Side-chain swaps in a nanobody against a Ruminococcus DUF2726 protein

A tyrosine on a helix near the C terminus is the most distinctive residue of this site, offering a binder both a ring to lie against and a hydroxyl to hydrogen-bond with. It belongs to the target, a DUF2726 domain-containing protein from Ruminococcus, and the binder is a nanobody of 121 residues. All structures and binding effects described here are computed, and none is measured.

Target sequence: MNNTYNPLPQYKQMQYINTYGFYPYKERKLLTNNEYRFYYNLVQLADKYNLSVQVKMRLADIIEVDKCKITNQEYMSYFGKIKSKHIDFVLTHKYTMQMIAAIELDDKSHEKQKRIERDAFVNNALTAAGIDFIRSYNFNINSLEPILIYILRKKNIIK

Starting nanobody sequence: EVQLVESGGGLVQAGGFLRLSCELRGSTFSDYYMAWFRQAPGKEREFVAGMDRNGASIEFVKGRFTISRDNAKSTVYLQMSSLKPEDTAIYFCARSWFPMITIDDDYYDYWGRGTQVTVSS

Backbone model:
């Protein structure tokens, strides 16, 4: 008579626990130190004009493919062009949440030609959706306010 | 061949005025964002003013420099007033690659040779 207890190996039991209990993730900083310094100043500037700052938005959450202008077969191609892109900052109107402007921070260490080609695509896509695009050079907040005023005047939000 | 030809620079006493002109040759003009930059001795080139196709403008030297354009003449102007010695620089006209808002000189594909402005005290 074989009465030896033969429980599931501890290794298998631990594997069920490890499937549910092992999560090798840690907090990621949302912004680098330089990005945070720019963000701090951007919030103050935005507040002056009743705008809010949104951080690290997916382009596909800002714009969408206009299905009235394309076929179902074309949809995946146009969606594919925006699905993996992110925008560093988006300015929205504080009370209406109207999307006003998209801001990308620039680091001239990137290859110039590829950066310009990406900016041309992003600018054309945002412009088609009525959203202005700004490339901020060297995290320079002081050069941003005249550009923001220009955009807000164009949109008839300020005089 | 696309060319930008600046004129109107010179020597002027502080408090004076100048009008710079820049003609775009060899290309359509009316659809482009046009800008003025300047470079003082020992400094990096910096944005001064720009204007889109519809006449909306960005002007960094507030109250003293005004940009305008004449599409019929394919010409952009910089009206400079209340000039100061710190305005001494070579002034460059530039055309942007796309009709987009930019003060970053990497996004301008054609540049004039520049015109010297010297403001004496």
């Amino acid at each position: 008579m074989n009465n030896t207890y033969n429980p599931l190996p501890q290794y298998k039991q631990m594997q069920y626990i490890n499937t549910y209990g092992f999560y090798p993730y840690k907090e990621r900083k949302l912004l680098t130190n330089n990005e945070y310094r720019f963000y701090y100043n951007l919030v103050q500037l935005a507040d002056k004009y009743n705008l809010s700052v949104q951080v690290k938005m997916r382009l596909a959450d800002i714009i969408e493919v206009d299905k009235c202008k394309i076929t179902n077969q074309e949809y995946m191609s146009y969606f594919g062009k925006i699905k993996s892109k992110h925008i560093d900052f988006v300015l929205t109107h504080k009370y209406t949440m109207q999307m006003i402007a998209a801001i990308e921070l620039d680091d001239k260490s990137h290859e110039k030609q590829k950066r310009i080609e990406r900016d041309a695509f992003v600018n054309n896509a945002l412009t088609a959706a009525g959203i202005d695009f700004i490339r901020s050079y060297n995290f320079n907040i002081n050069s941003l306010e005249p550009i923001l005023i220009y955009i807000l005047r164009k949109k008839n939000i300020i005089k | 061949e696309v060319q930008l030809v600046e004129s109107g620079g010179g020597l002027v006493q502080a408090g004076g005025f100048l009008r710079l002109s820049c003609e775009l040759r060899g290309s359509t003009f009316s659809d482009y964002y046009m800008a003025w930059f300047r470079q003082a001795p020992g400094k990096e080139r910096e944005f001064v003013a720009g204007m889109d196709r519809n006449g909306a403008s960005i002007e960094f030297v507030k109250g003293r420099f005004t940009i305008s354009r004449d599409n019929a003449k394919s010409t952009v102007y910089l009206q400079m007033s209340s000039l100061k010695p710190e305005d001494t620089a070579i002034y460059f006209c530039a055309r942007s690659w796309f009709p987009m808002i930019t003060i970053d000189d990497d996004y301008y594909d054609y540049w004039g040779r520049g015109t010297q402005v010297t403001v004496s005290s």

Numbering is sequential along each chain and follows no antibody scheme. Residues named here belong to the binder up to number 107 and to the target from 108 onward. In the starting model, the target tyrosine, Y150, meets D52, A56 and I58 of CDR2 and I101 of CDR3, while other CDR3 residues reach the helical stretch from K112 to N123. Each step modifies the best design so far, called the baseline.

Step 1. Relative to the starting baseline, I58->V, I101->V and D104->G together lower predicted affinity for the target. Beforehand, I58 rests on target P146, I147 and Y150, I101 touches Y150, and D104 forms a salt bridge with R115. The variant cannot be placed reliably, so its contacts are unknown. Trimming two hydrophobic side chains and deleting a charge could each contribute, and the swaps are dropped.

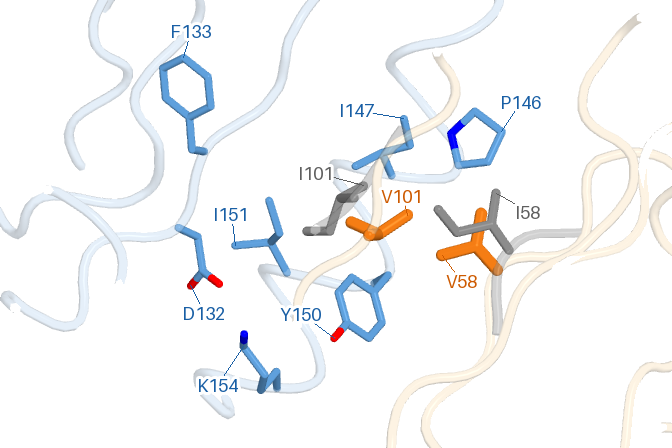
Binder swaps I58->V and I101->V, with old side chains in gray, new ones in orange, and target residues including P146, I147 and Y150 in blue. Throughout, dashed lines are the polar contacts of just the one model drawn; the discussion ignores those that don't recur across predictions.

Step 2. S57->Y is evaluated for its effect on binding, and the prediction is favorable. The CDR2 serine only grazes target Y150, whereas the longer tyrosine brushes both Y150 and R153. Elsewhere, D104 gains a hydrogen bond to target Y137. Such light local contacts explain the gain only in part. Y57 joins the baseline.

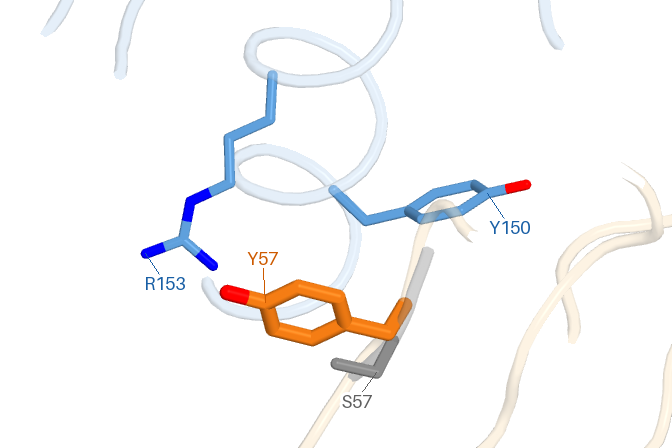
Binder swap S57->Y beside target Y150 and R153.

Step 3. Computed against the baseline, the outcome of A56->N, I58->L and P99->T is flat for binding. N56 adds target K154 to its contact with Y150, and T99 hydrogen-bonds to T127, where proline only skimmed N123 and N124. L58, however, keeps P146 while losing I147 and Y150. Gains and losses may cancel, and the baseline stands.

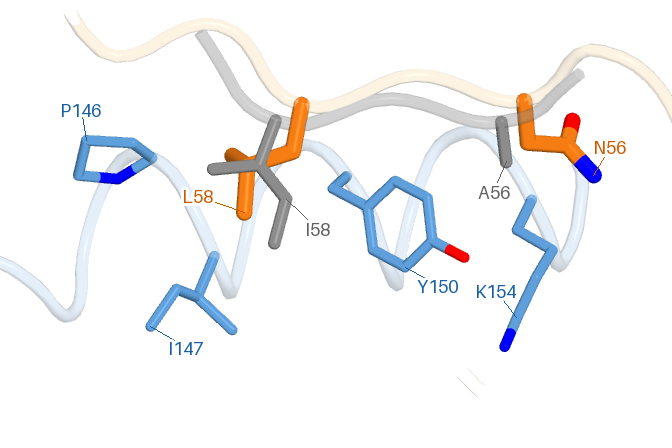
Binder swaps I58->L and A56->N with target P146, I147, Y150 and K154.

Step 4. As far as binding the target goes, the combination of Y57->H, I58->Y and P99->Q is predicted to be strongly detrimental. No dependable pose emerges. A tyrosine may be too bulky where I58 fits against target P146, I147 and Y150, but its effect cannot be separated from the other swaps. None is kept.

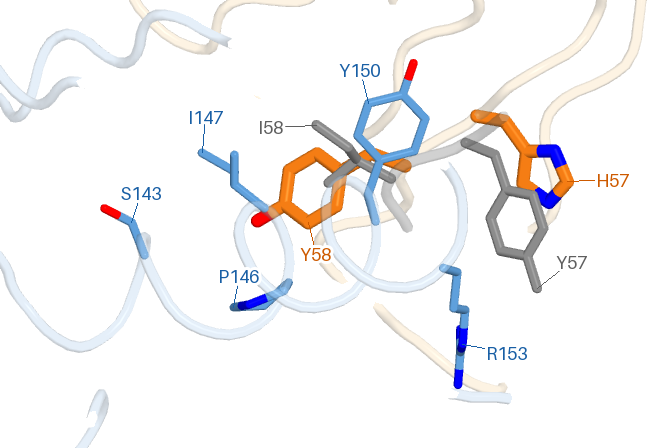
Binder swaps I58->Y and Y57->H near target P146, I147, Y150 and R153.

Step 5. For predicted binding, Y33->F, S96->K and P99->T are jointly beneficial. In CDR1, F33 settles against target Y150, where the tyrosine had no stable contact. T99 turns proline's glancing touch on N123 into a hydrogen bond, while position 96 stays out of steady contact. The I101 backbone also bonds to that of target F133, although D104 loses its bond to Y137. Removing proline may free CDR3 to pair with the target strand, but no swap is tested alone. All three are carried forward.

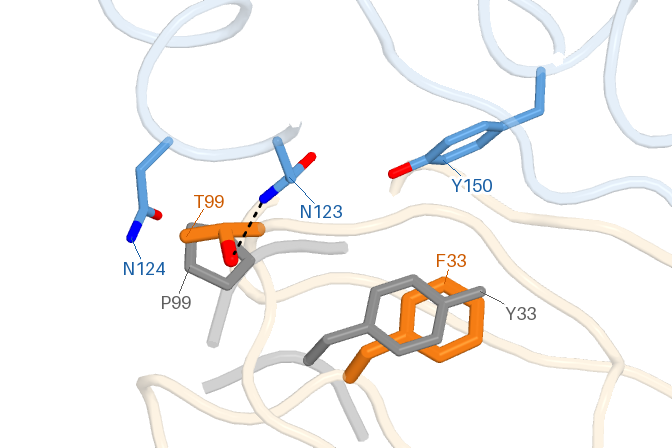
Binder swaps P99->T and Y33->F with target N123, N124 and Y150.

Step 6. Against this baseline, D52->V lowers modelled affinity. Aspartate both lies against target Y150 and hydrogen-bonds to it, whereas valine, with no polar side-chain group, scarcely reaches it. New contacts of I101 with target I147 and I103 with Y137 do not compensate, which suggests that Y150 is best served by a polar partner here. D52 stays.

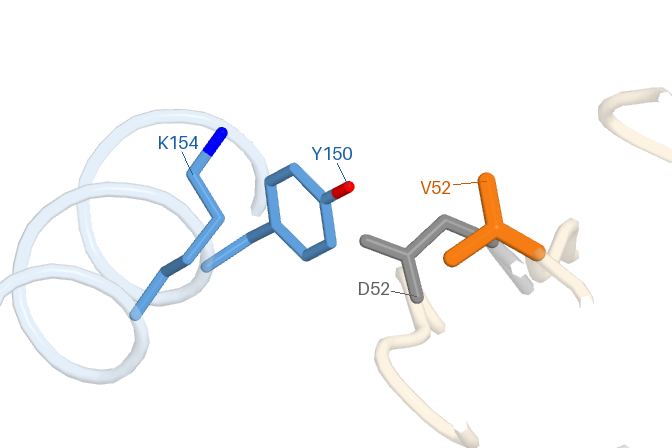
Binder swap D52->V beside target Y150 and K154.

Step 7. D31->K is assessed for its effect on binding, and the computed call is favorable. Neither side chain at this CDR1 position holds a steady contact with the target, and the only addition is F98 against target D119. The contacts do not explain the result, though the charge reversal might act at longer range. K31 is retained.

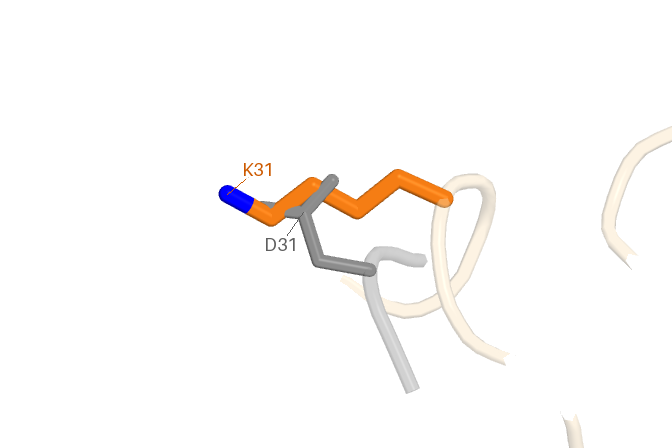
Binder swap D31->K, with no target residue near enough to draw.

Step 8. Computed against the baseline, D52->L, I101->A and I103->N are strongly negative for binding. L52 touches target Y150 but cannot supply the hydrogen bond. A101 keeps the backbone bonds to F133 and R135, yet its methyl group meets only I147, where isoleucine covered D132, I134, Y150 and I151. N103, replacing a residue that hardly touched I147, bonds to the Y137 backbone. The pose shifts, making some new CDR3 contacts but taking F33 and I58 off Y150 and breaking a bond that the baseline's Y57 makes to R153. Lost hydrophobic cover is a likely cause, and the baseline is unchanged.

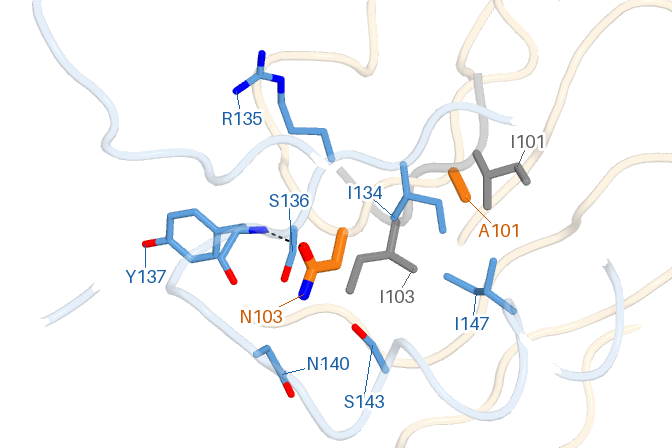
Binder swaps I101->A and I103->N near target I134, R135, Y137 and I147.

Step 9. As far as predicted binding goes, A56->N, Y57->F and F98->L are beneficial together. N56 touches target Y150 and K154, as alanine does in the baseline. F57 gives up the hydrogen bond to R153, and L98 keeps A120 while losing phenylalanine's contacts with D119 and N123. These reduced contacts do not account for the improvement. All three swaps enter the baseline.

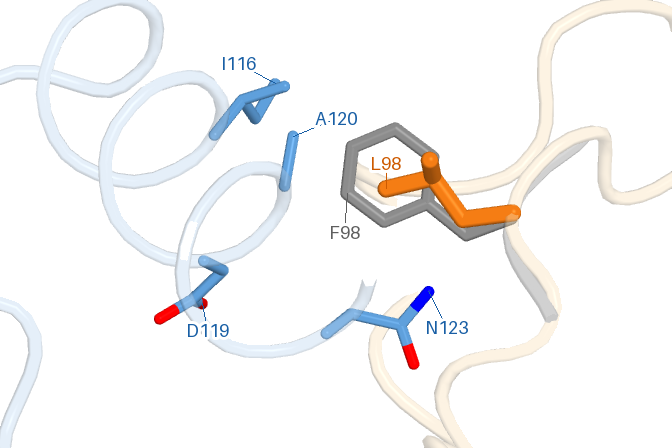
Binder swap F98->L with target I116, D119, A120 and N123.

Step 10. For binding to the target, N54->D is predicted to be neutral. This CDR2 position makes no lasting contact in either form. Elsewhere, Y107 gains a hydrogen bond to target R115 and D104 loses a salt bridge to K108, perhaps an even trade. The swap is not adopted.

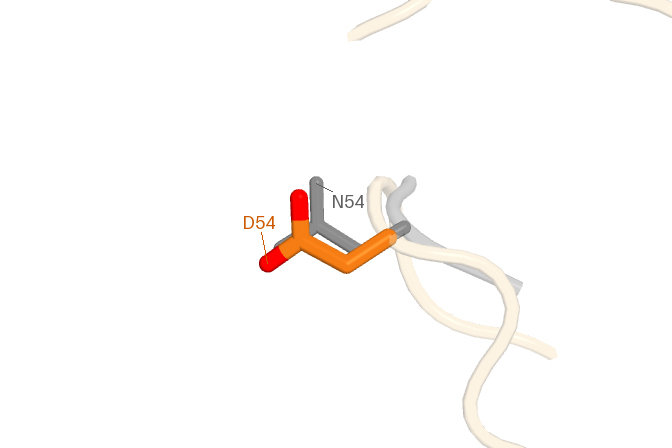
Binder swap N54->D, with no target residue within drawing range.

Step 11. Together, S30->T, N54->D and F57->Y keep computed affinity about at baseline. Positions 30 and 54 lack stable target contacts before and after. Y57 hydrogen-bonds to target R153, which phenylalanine merely brushes, but no net benefit follows and the baseline holds.

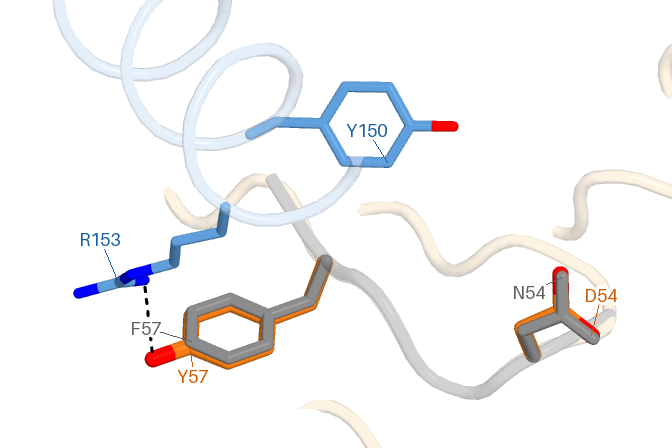
Binder swaps F57->Y and N54->D, shown with target Y150 and R153.

Step 12. F57->Y is evaluated alone, and the predicted effect on binding is neutral. The added hydroxyl again bonds to target R153. A likely reading is that a peripheral hydrogen bond gains little over the bonds both groups could make with water. F57 remains in the baseline.

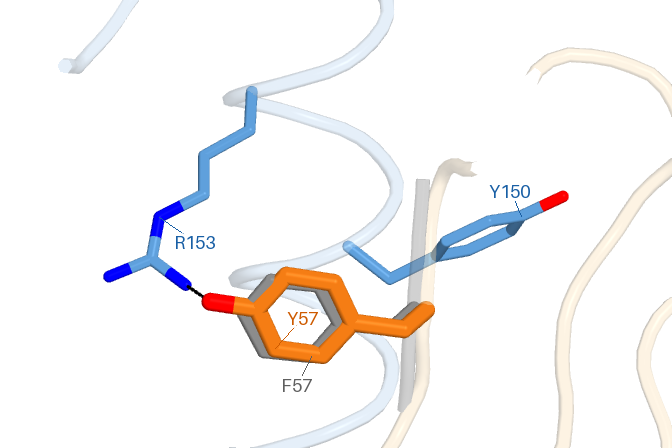
Binder swap F57->Y beside target Y150 and R153.

Step 13. Computed against the baseline, M100->L is negative for binding. Methionine spreads over target D119, N123, F133 and R135, and its backbone bonds to N123, whereas leucine keeps only F133. Its neighbors loosen too, with L98 leaving A120, T99 losing its bond to N123 and I101 leaving I134, although I103 and D104 gain contacts. In this background the branched side chain appears to unseat part of CDR3, and the swap is set aside.

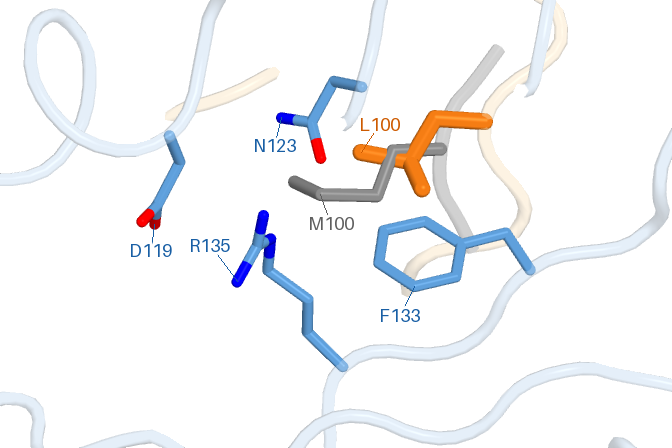
Binder swap M100->L with target D119, N123, F133 and R135.

Step 14. As far as binding the target goes, the set F33->W, F57->Y and M100->L is predicted to be beneficial. W33 lies against target Y150, which F33 only grazes in this baseline, while position 57 stays in light contact with Y150 and R153. This time L100 keeps all of methionine's contacts except R135, which T102 picks up. D106 moves a salt bridge from target K112 to K108, and T99 loses a bond to T127. Since the other two swaps are neutral and unfavorable singly, the larger ring at 33 plausibly helps, though it is never tested alone. All three are carried forward.

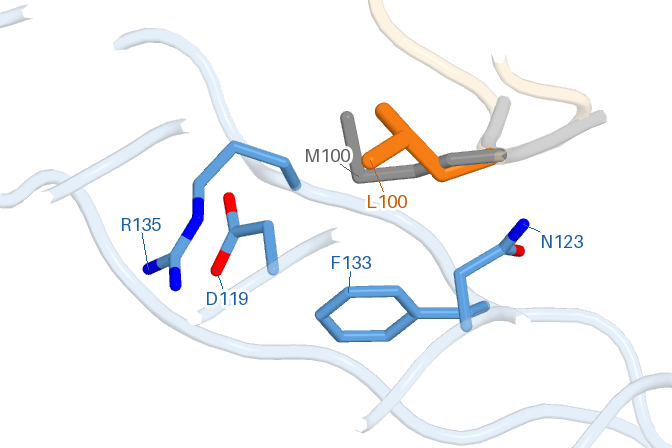
Binder swap M100->L among target D119, N123, F133 and R135.

Step 15. For modelled binding, L100->Q, I101->F and Y107->F are severely detrimental. Q100 leaves target D119, N123 and F133 for T127, I131 and D132. F101 retains only I147 of isoleucine's broad footprint and loses the backbone bonds to F133 and R135. F107, lacking a hydroxyl, loses the bond to D119 along with its packing there and on I116 and R135. Despite a few new contacts elsewhere, CDR3 seems to slip out of register with the target strand. The swaps are rejected.

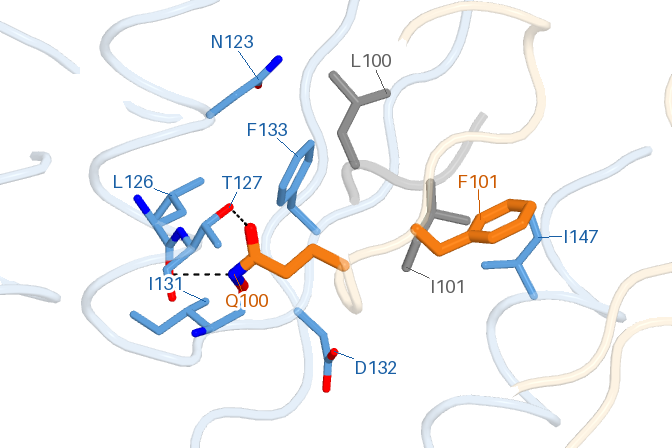
Binder swaps I101->F and L100->Q near target N123, T127, I131, D132, F133 and I147.

Step 16. Relative to the baseline, N56->Q, L100->F and D106->E sharply lower predicted affinity. Q56 preserves the contacts with target Y150 and K154, and F100 exchanges D119 for R135 while keeping N123 and F133. The longer E106 bonds to Y137 and abandons the salt bridges to K108 and R115, and D104 also loses K108. The broken charge pairs may outweigh the new hydrogen bonds, though no single swap can be blamed. None is kept.

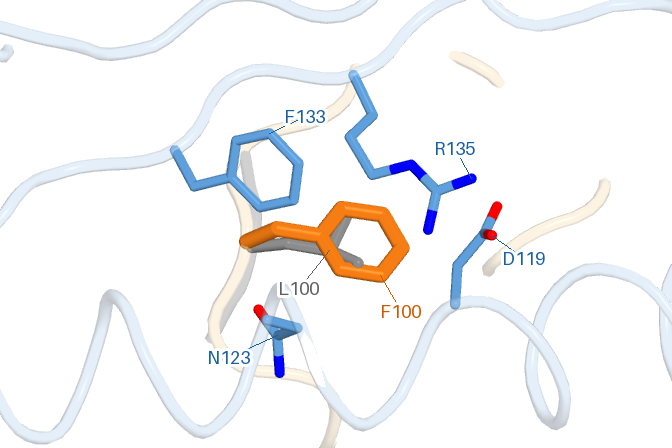
Binder swap L100->F with target D119, N123, F133 and R135.

The best design overall is that of step 14, which is predicted to bind far better than the start and has a confidently modelled interface. Its net swaps are D31->K, Y33->W, A56->N, S57->Y, S96->K, F98->L, P99->T and M100->L.

Final nanobody sequence: EVQLVESGGGLVQAGGFLRLSCELRGSTFSKYWMAWFRQAPGKEREFVAGMDRNGNYIEFVKGRFTISRDNAKSTVYLQMSSLKPEDTAIYFCARKWLTLITIDDDYYDYWGRGTQVTVSS

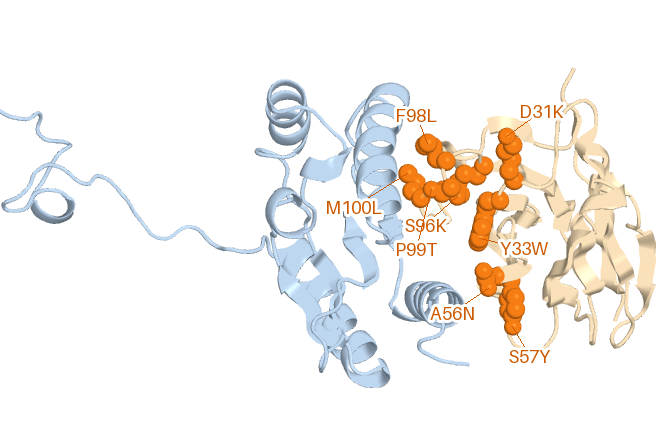
The whole final complex, with the target in pale blue, the binder in pale orange and side chains that differ from the start as orange spheres.

The predictions favor a binder that surrounds target Y150, with a large aromatic ring at 33, a hydrogen-bonding aspartate at 52 and isoleucine at 58, supported by N56 and by framework F60 on the same helix. Position 57 does better with tyrosine than serine, and phenylalanine serves about equally well. Away from direct contact, lysine is preferred to aspartate at 31.

In CDR3, the predictions favor backbone pairing with target F133 and R135, with isoleucine at 101 bridging that strand and the Y150 helix. Threonine at 99 bonds to target N123, and position 100 suits methionine or leucine depending on the other swaps present. Aspartates at 104 and 106 pair with the target's basic patch at K108 and R115, while tyrosine at 107 bonds to D119. The swaps to avoid are a hydrophobic residue at 52 and, on the weaker evidence of combined swaps, a smaller or bulkier side chain at 58 or 101, or any change that costs the salt bridges of 104 and 106 or the hydrogen bond of 107.